Tuning a nanobody against an Oxalicibacterium ferredoxin-type protein

The target is a 4Fe-4S ferredoxin-type domain-containing protein from Oxalicibacterium.

Target sequence: MNTLQYLENIRRAAMKTHRETYRGWPLQVTARLCSENKDCEDCHYCPLIVVTEQQSIGFRELEVCCDRGYCSVDECVNAGIALAHQFIDCRV

Starting nanobody, numbered sequentially rather than by an antibody scheme: EVQLVESGGGQVETGGSLRLSCQASGSTFSDYLMAWFRQRPGKEREFVATISSSGTKTTYGSSVKGRFTISRDNAKSTVYLQMNSLKPEDTAVYYCYAQKGIDDSWGQGTQVTVSS

Every structure and every change in binding described here is a computer prediction, not a laboratory measurement.

Step 1. What does p.Asp104Lys do in the binder's CDR3 loop, where the aspartate only grazes target Arg32?

Result: The swap is predicted to diminish binding sharply, and the starting design remains the parent sequence, the one on which swaps are made. No reliable bound arrangement emerges. In this setting, a positive charge may be unwelcome so close to the target's arginine.

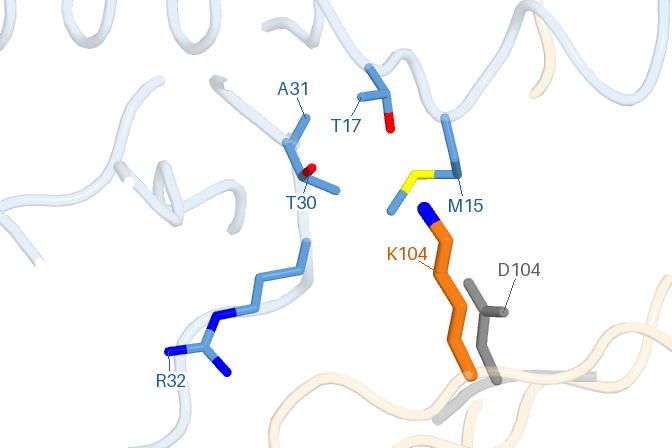
The p.Asp104Lys site with target Met15, Thr30 and Arg32, showing the old side chain in gray, the new one in orange and target residues in blue. These views use one predicted model apiece and draw its polar contacts as dashes; the text goes by what most predictions agree on, which may be fewer bonds.

Step 2. What follows from p.Ile102Phe in CDR3, where the isoleucine rests on target Leu48 and its backbone hydrogen-bonds to target Arg32?

Result: The predicted effect is neutral, and the swap is not kept. The phenylalanine lies against target Leu48 and Val50, but the backbone bond is gone. The wider nonpolar contact may roughly offset that loss.

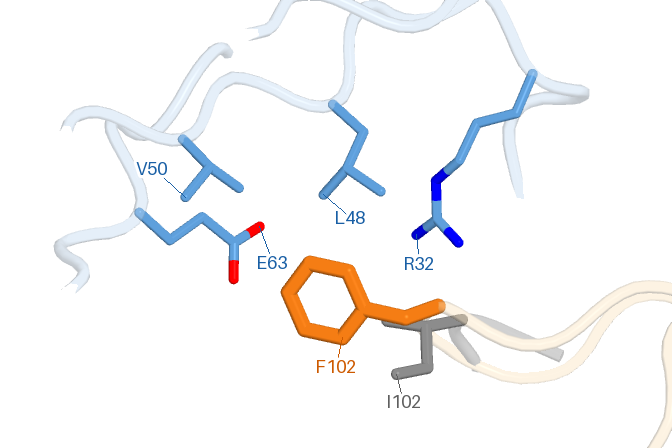
The p.Ile102Phe site with target Arg32, Leu48, Val50 and Glu63.

Step 3. How does the binder respond to p.Thr56Ser, at a CDR2 position with no stable contact to the target?

Result: Predicted binding is about the same, so the parent sequence stands. Serine keeps the hydroxyl, drops a methyl group and likewise forms no lasting contact.

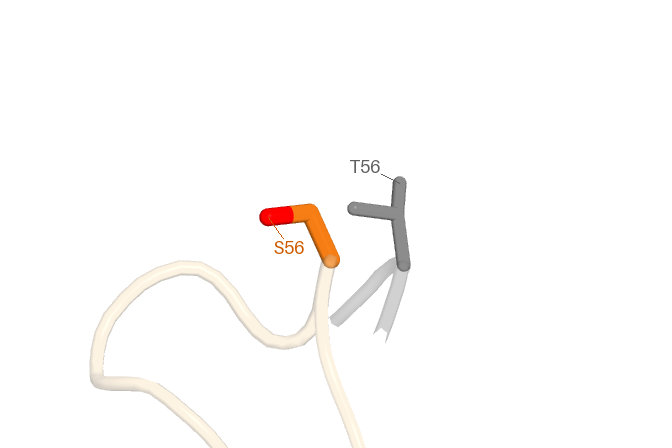
The p.Thr56Ser site, with no target residue near enough to draw.

Step 4. What happens with p.Gln99Glu/p.Ile102Phe in CDR3? Binder Gln99 lies against target Arg32 and Leu33, hydrogen-bonding to the arginine and to the leucine's backbone. Binder Ile102 meets target Leu48 and bonds through its backbone to target Arg32.

Result: The pair is predicted to boost binding and enters the parent sequence. Glu99 keeps the packing and the bond to the target backbone, and now forms a salt bridge with target Arg32. Phe102 spreads over the target's strands at Gln28, Thr30, Leu48 and Val50.

Elsewhere, binder Lys57 gains a salt bridge to target Glu36, and binder Ser62 reaches target Glu41 and Asp42. Binder Phe37 and Asp103 let go of target Met15 and Arg32, respectively. Since Phe102 alone is neutral, the gain probably depends on the glutamate, either by itself or together with the ring.

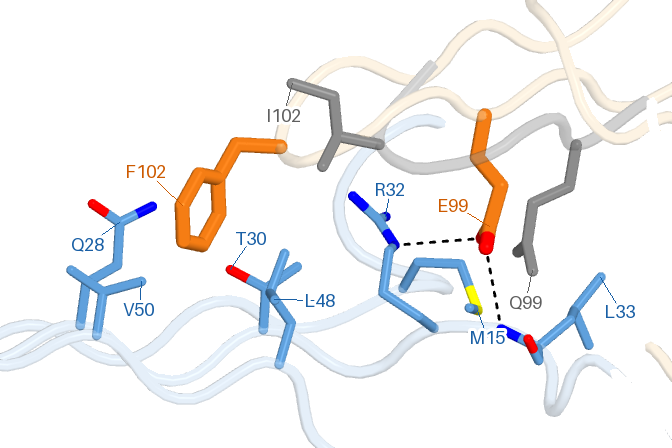
The p.Gln99Glu/p.Ile102Phe sites with target Gln28, Thr30, Arg32, Leu33, Leu48 and Val50.

Step 5. What comes of p.Phe102Val, which replaces the ring lying over target Gln28, Thr30, Leu48 and Val50?

Result: The predicted effect is negative, and Phe102 stays. Valine recovers the backbone hydrogen bond to target Arg32 but gives up the packing. It is probably too short for a surface that both isoleucine and phenylalanine can reach.

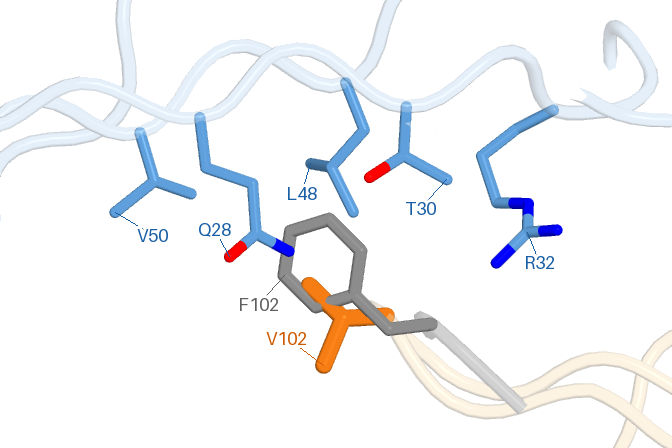
The p.Phe102Val site with target Gln28, Thr30, Arg32, Leu48 and Val50.

Step 6. How does p.Tyr97Phe/p.Glu99Ile fare in CDR3? Binder Tyr97 sits against target Met15 and Leu33 and hydrogen-bonds to target Arg32. Binder Glu99 pairs with that arginine and bonds to the backbone of target Leu33.

Result: A large loss of binding is predicted, and both swaps are dropped. The binder can no longer be placed with confidence. Both side chains lose the polar groups that hold target Arg32 and the neighbouring backbone, a plausible cause, although their shares cannot be separated.

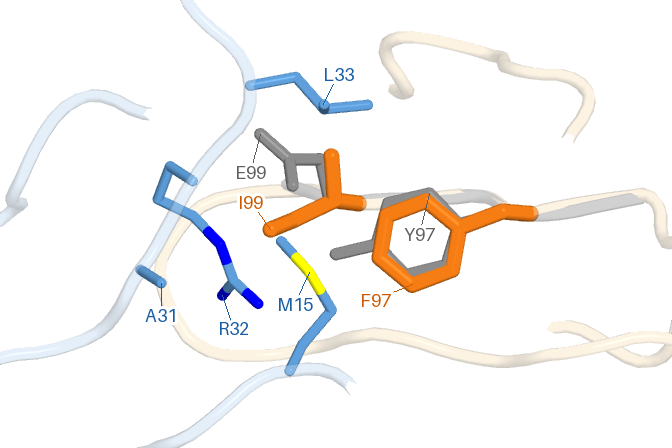
The p.Tyr97Phe/p.Glu99Ile variant laid onto the parent's pose, with target Met15, Ala31, Arg32 and Leu33.

Step 7. What is the effect of p.Leu33Arg/p.Thr50Gly? The binder's Leu33, in CDR1, leans on the target's own Leu33, while binder Thr50, in CDR2, brushes target Leu33 and Cys34.

Result: These swaps are predicted to diminish binding greatly and are not kept. No trustworthy complex is found. Arginine would bring a charge beside a nonpolar target residue, and glycine could leave a gap or loosen CDR2, so either might be responsible.

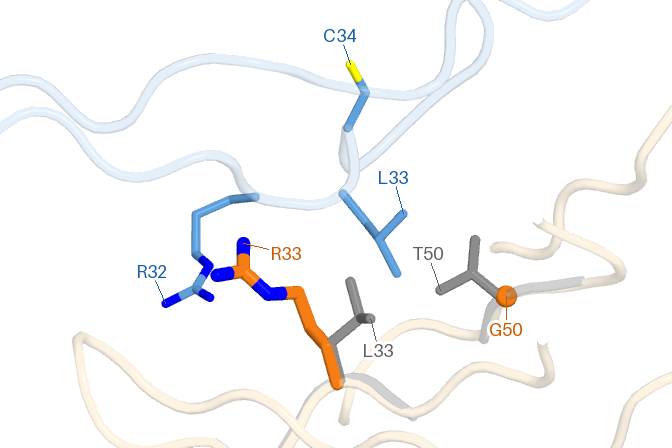
The p.Leu33Arg/p.Thr50Gly variant laid onto the parent's pose, with target Arg32, Leu33 and Cys34.

Step 8. What does p.Asp104Lys do in the present parent sequence, where the aspartate lies against target Arg32 and forms a salt bridge with it?

Result: Here the predicted effect is positive, and the swap is carried forward. Lys104 runs along target Met15 and Thr30, hydrogen-bonding to Thr30 and to the backbone of target Ala31. Binder Phe102 also reaches target Thr17. Meanwhile, target Arg32 loses its salt bridge with binder Glu99 and its hydrogen bonds with binder Tyr97 and Gly101.

The only difference from step 1 is the presence of Glu99 and Phe102 in the binder. They may balance the charge or seat the loop so that the long lysine can find its partners. The worth of a swap can depend on its neighbours.

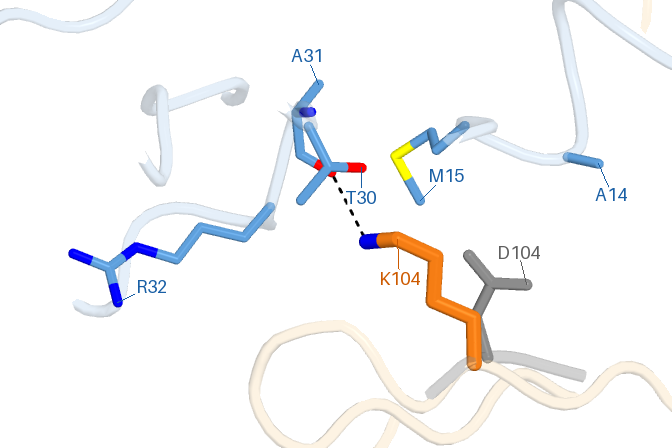
The p.Asp104Lys site with target Ala14, Met15, Thr30, Ala31 and Arg32.

Step 9. What follows from p.Gly101Val, at a CDR3 glycine that skims target Leu48 and Val50?

Result: Predicted binding falls steeply, so the glycine remains. The variant has no dependable placement on the target. A branched side chain may crowd this spot, or the loop may need a backbone bend that glycine makes easily and valine resists.

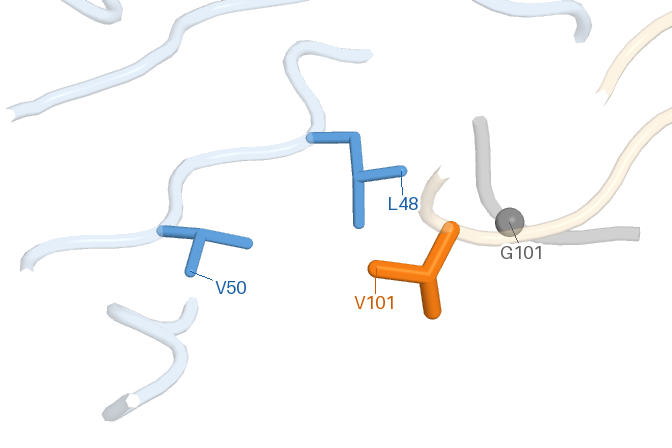
The p.Gly101Val site with target Leu48 and Val50.

Step 10. How does the binder respond to p.Asp31Ser/p.Leu33Thr in CDR1? Its Asp31 has no lasting target contact, and its Leu33 rests on target Leu33.

Result: The two swaps are predicted to boost binding and join the parent sequence. Ser31 makes no stable contact, and Thr33 only grazes the target leucine. Binder Glu99 gains packing against that leucine and binder Phe102 extends to target Val29, while binder Thr59 and Trp106 ease away from target Glu36 and Ala14, respectively. A smaller residue at 33 or the removal of a negative charge at 31 may help CDR3 settle, but neither swap is tested alone.

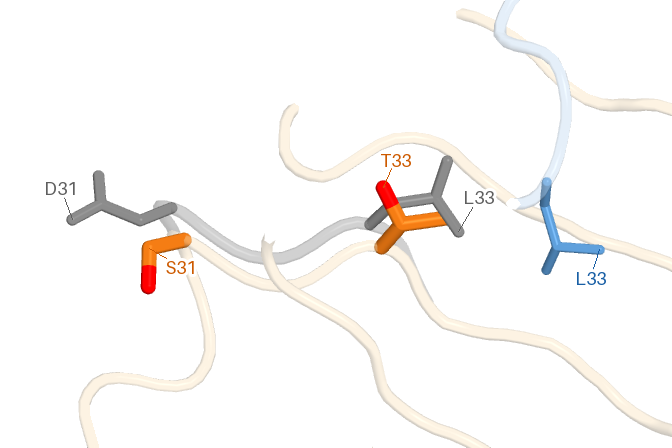
The p.Asp31Ser/p.Leu33Thr sites with target Leu33.

Step 11. What happens with p.Lys57Gly in CDR2, where the lysine now lightly touches target Ser35 and Glu36?

Result: The predicted effect is strongly negative, and Lys57 is retained. No convincing bound structure appears, and such light contacts do not explain so large a change. The lysine may offer longer-range attraction to this acidic target loop, or glycine may make CDR2 too flexible.

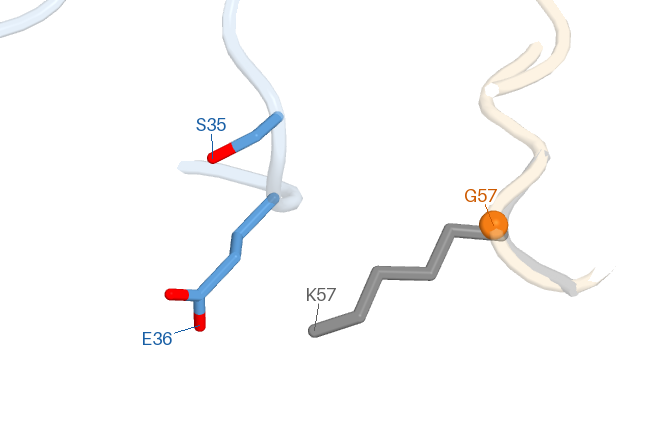
The p.Lys57Gly variant laid onto the parent's pose, with target Ser35 and Glu36.

Step 12. What comes of p.Thr56Ser in the current parent sequence, where the threonine has no regular partner on the target?

Result: Binding is predicted to stay about level, and the swap is left out. The serine finds no partner either. Binder Glu99 loses its packing against target Leu33, apparently at little cost.

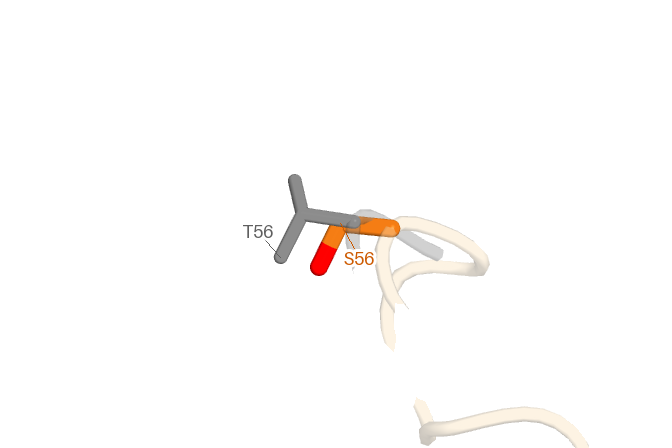
The p.Thr56Ser site, with no target residue in drawing range.

Step 13. How does p.Lys100Arg fare, at a CDR3 position that makes no persistent target contact?

Result: The predicted effect is neutral, leaving the parent sequence as it is. Arginine does not engage the target either, and it preserves the positive charge, so the interface probably sees little difference.

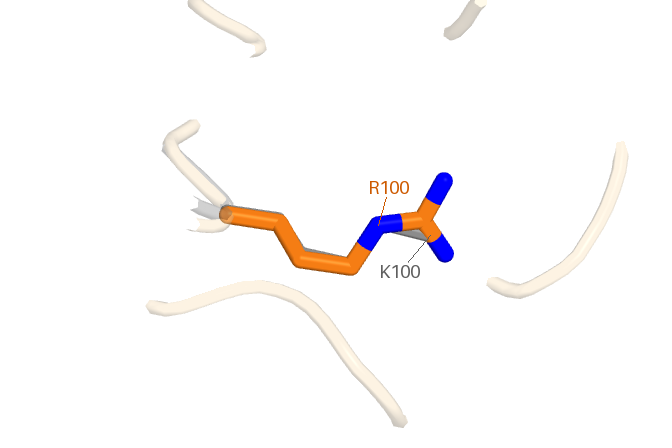
The p.Lys100Arg site, with no target residue close enough to show.

Step 14. What is the effect of p.Tyr32Leu/p.Thr56Ser, in CDR1 and CDR2, where neither old residue is in steady contact with the target?

Result: Predicted binding hardly moves, and the pair is not adopted. Neither new residue gains a contact, which suggests that the interface does not rely on the ring at binder position 32.

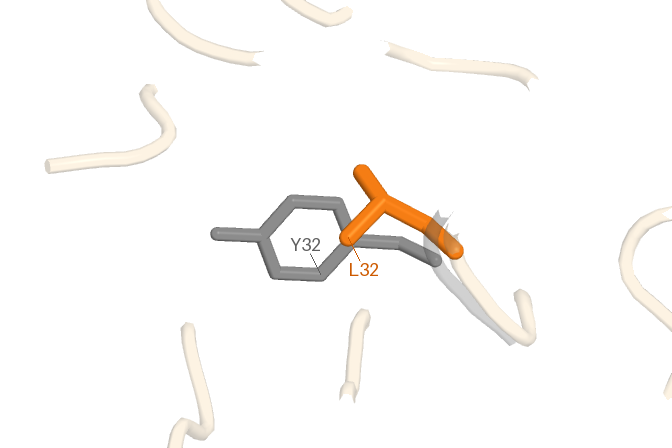
The p.Tyr32Leu site, with no target residue near enough to draw.

Step 15. What does p.Glu99Leu do, given that the glutamate lies against target Arg32 and Leu33 and hydrogen-bonds to the latter's backbone?

Result: It is predicted to diminish binding severely, so Glu99 stays. The binder finds no reliable position. Leucine offers similar bulk, but its side chain cannot hydrogen-bond. Both glutamine and glutamate bond to the target backbone from here, so that link probably matters, which would also fit the isoleucine in step 6.

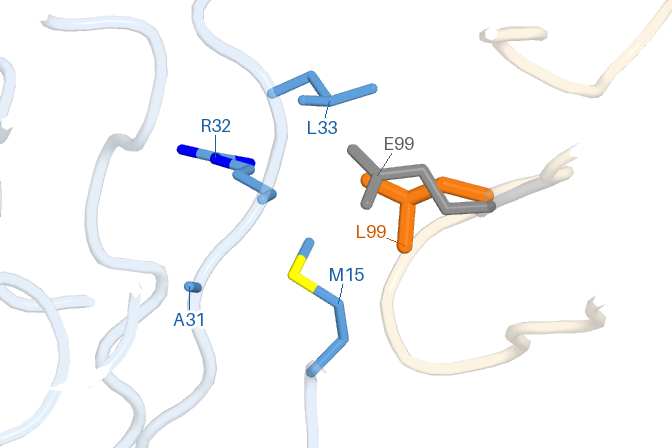
The p.Glu99Leu variant laid onto the parent's pose, with target Met15, Ala31, Arg32 and Leu33.

Step 16. What follows from p.Tyr97Met/p.Gly101Thr? Binder Tyr97 presses on target Met15 and Leu33, and binder Gly101 just reaches target Leu48 and Thr30.

Result: The predicted effect is heavily negative, and the parent sequence is unchanged. The modelled complex is too uncertain to read contacts from. Threonine branches like the valine of step 9 and could be enough to explain the loss, though removing the tyrosine ring may also contribute.

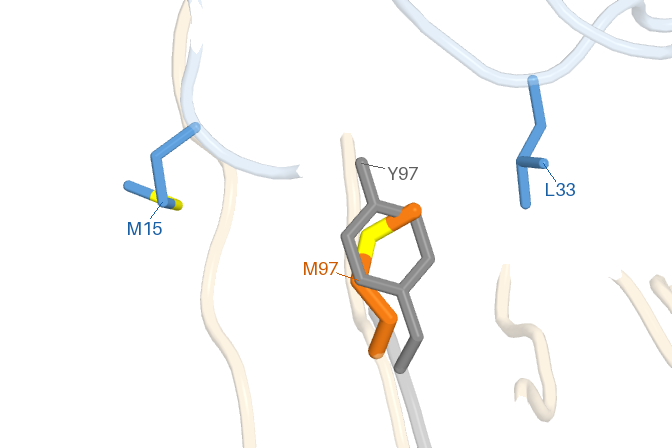
The p.Tyr97Met site with target Met15 and Leu33.

Step 17. What happens with p.Tyr97Met/p.Lys104Tyr? Binder Tyr97 covers target Met15 and Leu33, while binder Lys104 lies along target Met15 and Thr30 and bonds to target Thr30 and the Ala31 backbone.

Result: This pair is predicted to diminish binding by a wide margin and is set aside. Again there is no credible bound arrangement. Methionine lacks the flat ring at 97, and a tyrosine at 104 is unlikely to reproduce the lysine's hydrogen bonds. Either change could account for the drop.

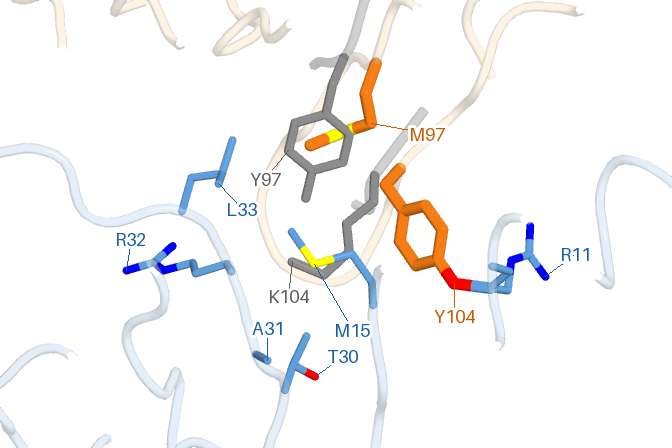
The p.Tyr97Met/p.Lys104Tyr sites with target Arg11, Met15, Thr30, Ala31, Arg32 and Leu33.

Step 18. How does p.Tyr97Leu/p.Phe102Met fare? The binder's tyrosine meets target Met15 and Leu33, and its phenylalanine spans target Thr17, Gln28, Val29, Thr30, Leu48 and Val50.

Result: Predicted binding is far weaker, and both rings are retained. The variant cannot be seated with any certainty. The replacements are still hydrophobic, so shape and breadth probably matter at one or both positions.

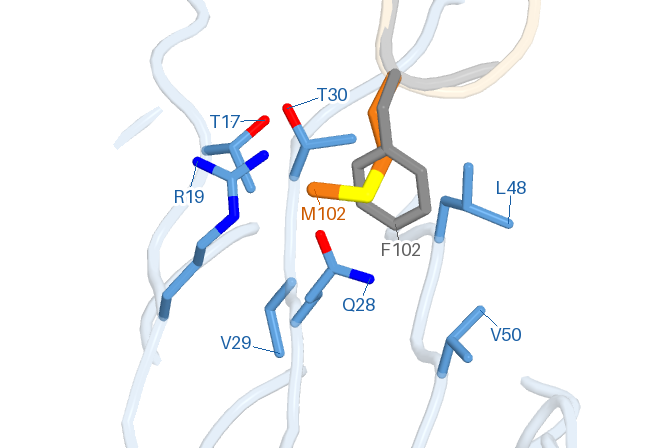
The p.Phe102Met site, with the variant laid onto the parent's pose beside target Thr17, Gln28, Val29, Thr30, Leu48 and Val50.

Step 19. What comes of p.Thr59Ser/p.Tyr97Ile? Binder Thr59, in CDR2, brushes target Glu36, Asn37 and His44, and binder Tyr97 rests on target Met15 and Leu33.

Result: The predicted effect is strongly negative, and neither swap is kept. Binder Ser59 and Thr50 now touch target Ser35, but Ile97 makes no stable contact and binder Lys104 loses its hydrogen bond to target Thr30. Lost packing at 97 is a likely cause, although the serine's part is not isolated.

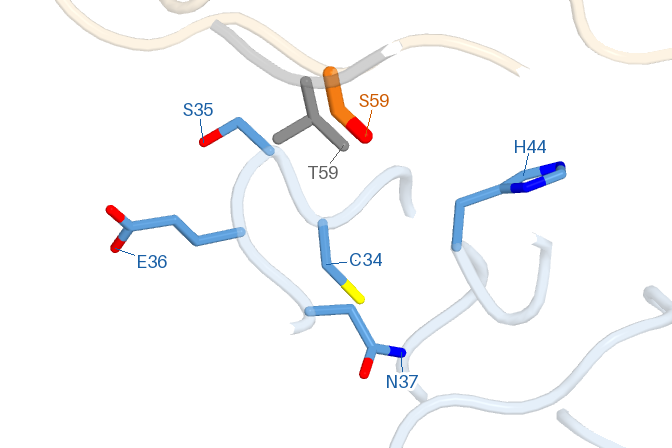
The p.Thr59Ser site with target Cys34, Ser35, Glu36, Asn37 and His44.

The best design overall comes from step 10 and carries p.Asp31Ser/p.Leu33Thr/p.Gln99Glu/p.Ile102Phe/p.Asp104Lys. It is predicted to bind far better than the starting nanobody, with moderate confidence in the modelled interface.

Final sequence: EVQLVESGGGQVETGGSLRLSCQASGSTFSSYTMAWFRQRPGKEREFVATISSSGTKTTYGSSVKGRFTISRDNAKSTVYLQMNSLKPEDTAVYYCYAEKGFDKSWGQGTQVTVSS

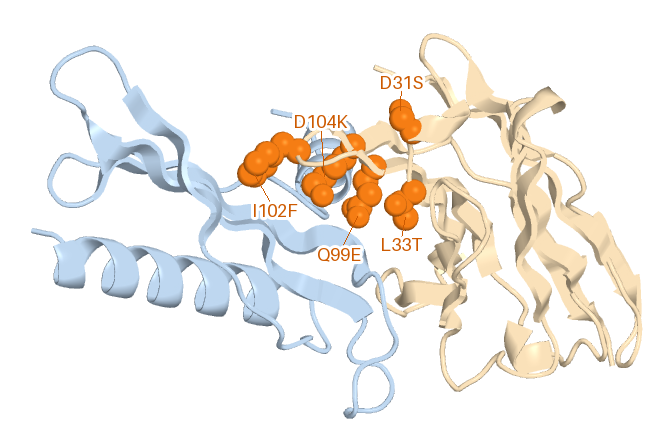
The whole final complex, with the target in pale blue, the binder in pale orange and the side chains that differ from the start as orange spheres.

What does this target want from a binder?

The predictions favor a CDR3 that combines broad packing with hydrogen bonds to the target strand running from Gln28 to Leu33. At binder position 99 they favor a polar side chain, preferably glutamate, that can bond to the backbone of target Leu33. At 102 they favor phenylalanine across the surface around target Thr30, Leu48 and Val50. With those two in place, they favor lysine at 104, reaching target Thr30 and Ala31. Tyrosine at 97, over target Met15 and Leu33, also seems worth keeping, though it is only ever replaced alongside another swap.

The framework supplies the rest of the modelled interface. Binder Phe37 and Phe47 gather around target Leu33, binder Trp106 meets target Met15, and the small, polar binder Ser62 hydrogen-bonds to target Asp42. In CDR1, Ser31 and Thr33 are favored as a pair, while the swaps tried at binder positions 32, 56 and 100 make little difference.

The predictions argue against a nonpolar residue at binder position 99, a branched one in place of Gly101, one as short as valine at 102, glycine in place of Lys57, and arginine at 33 combined with glycine at 50.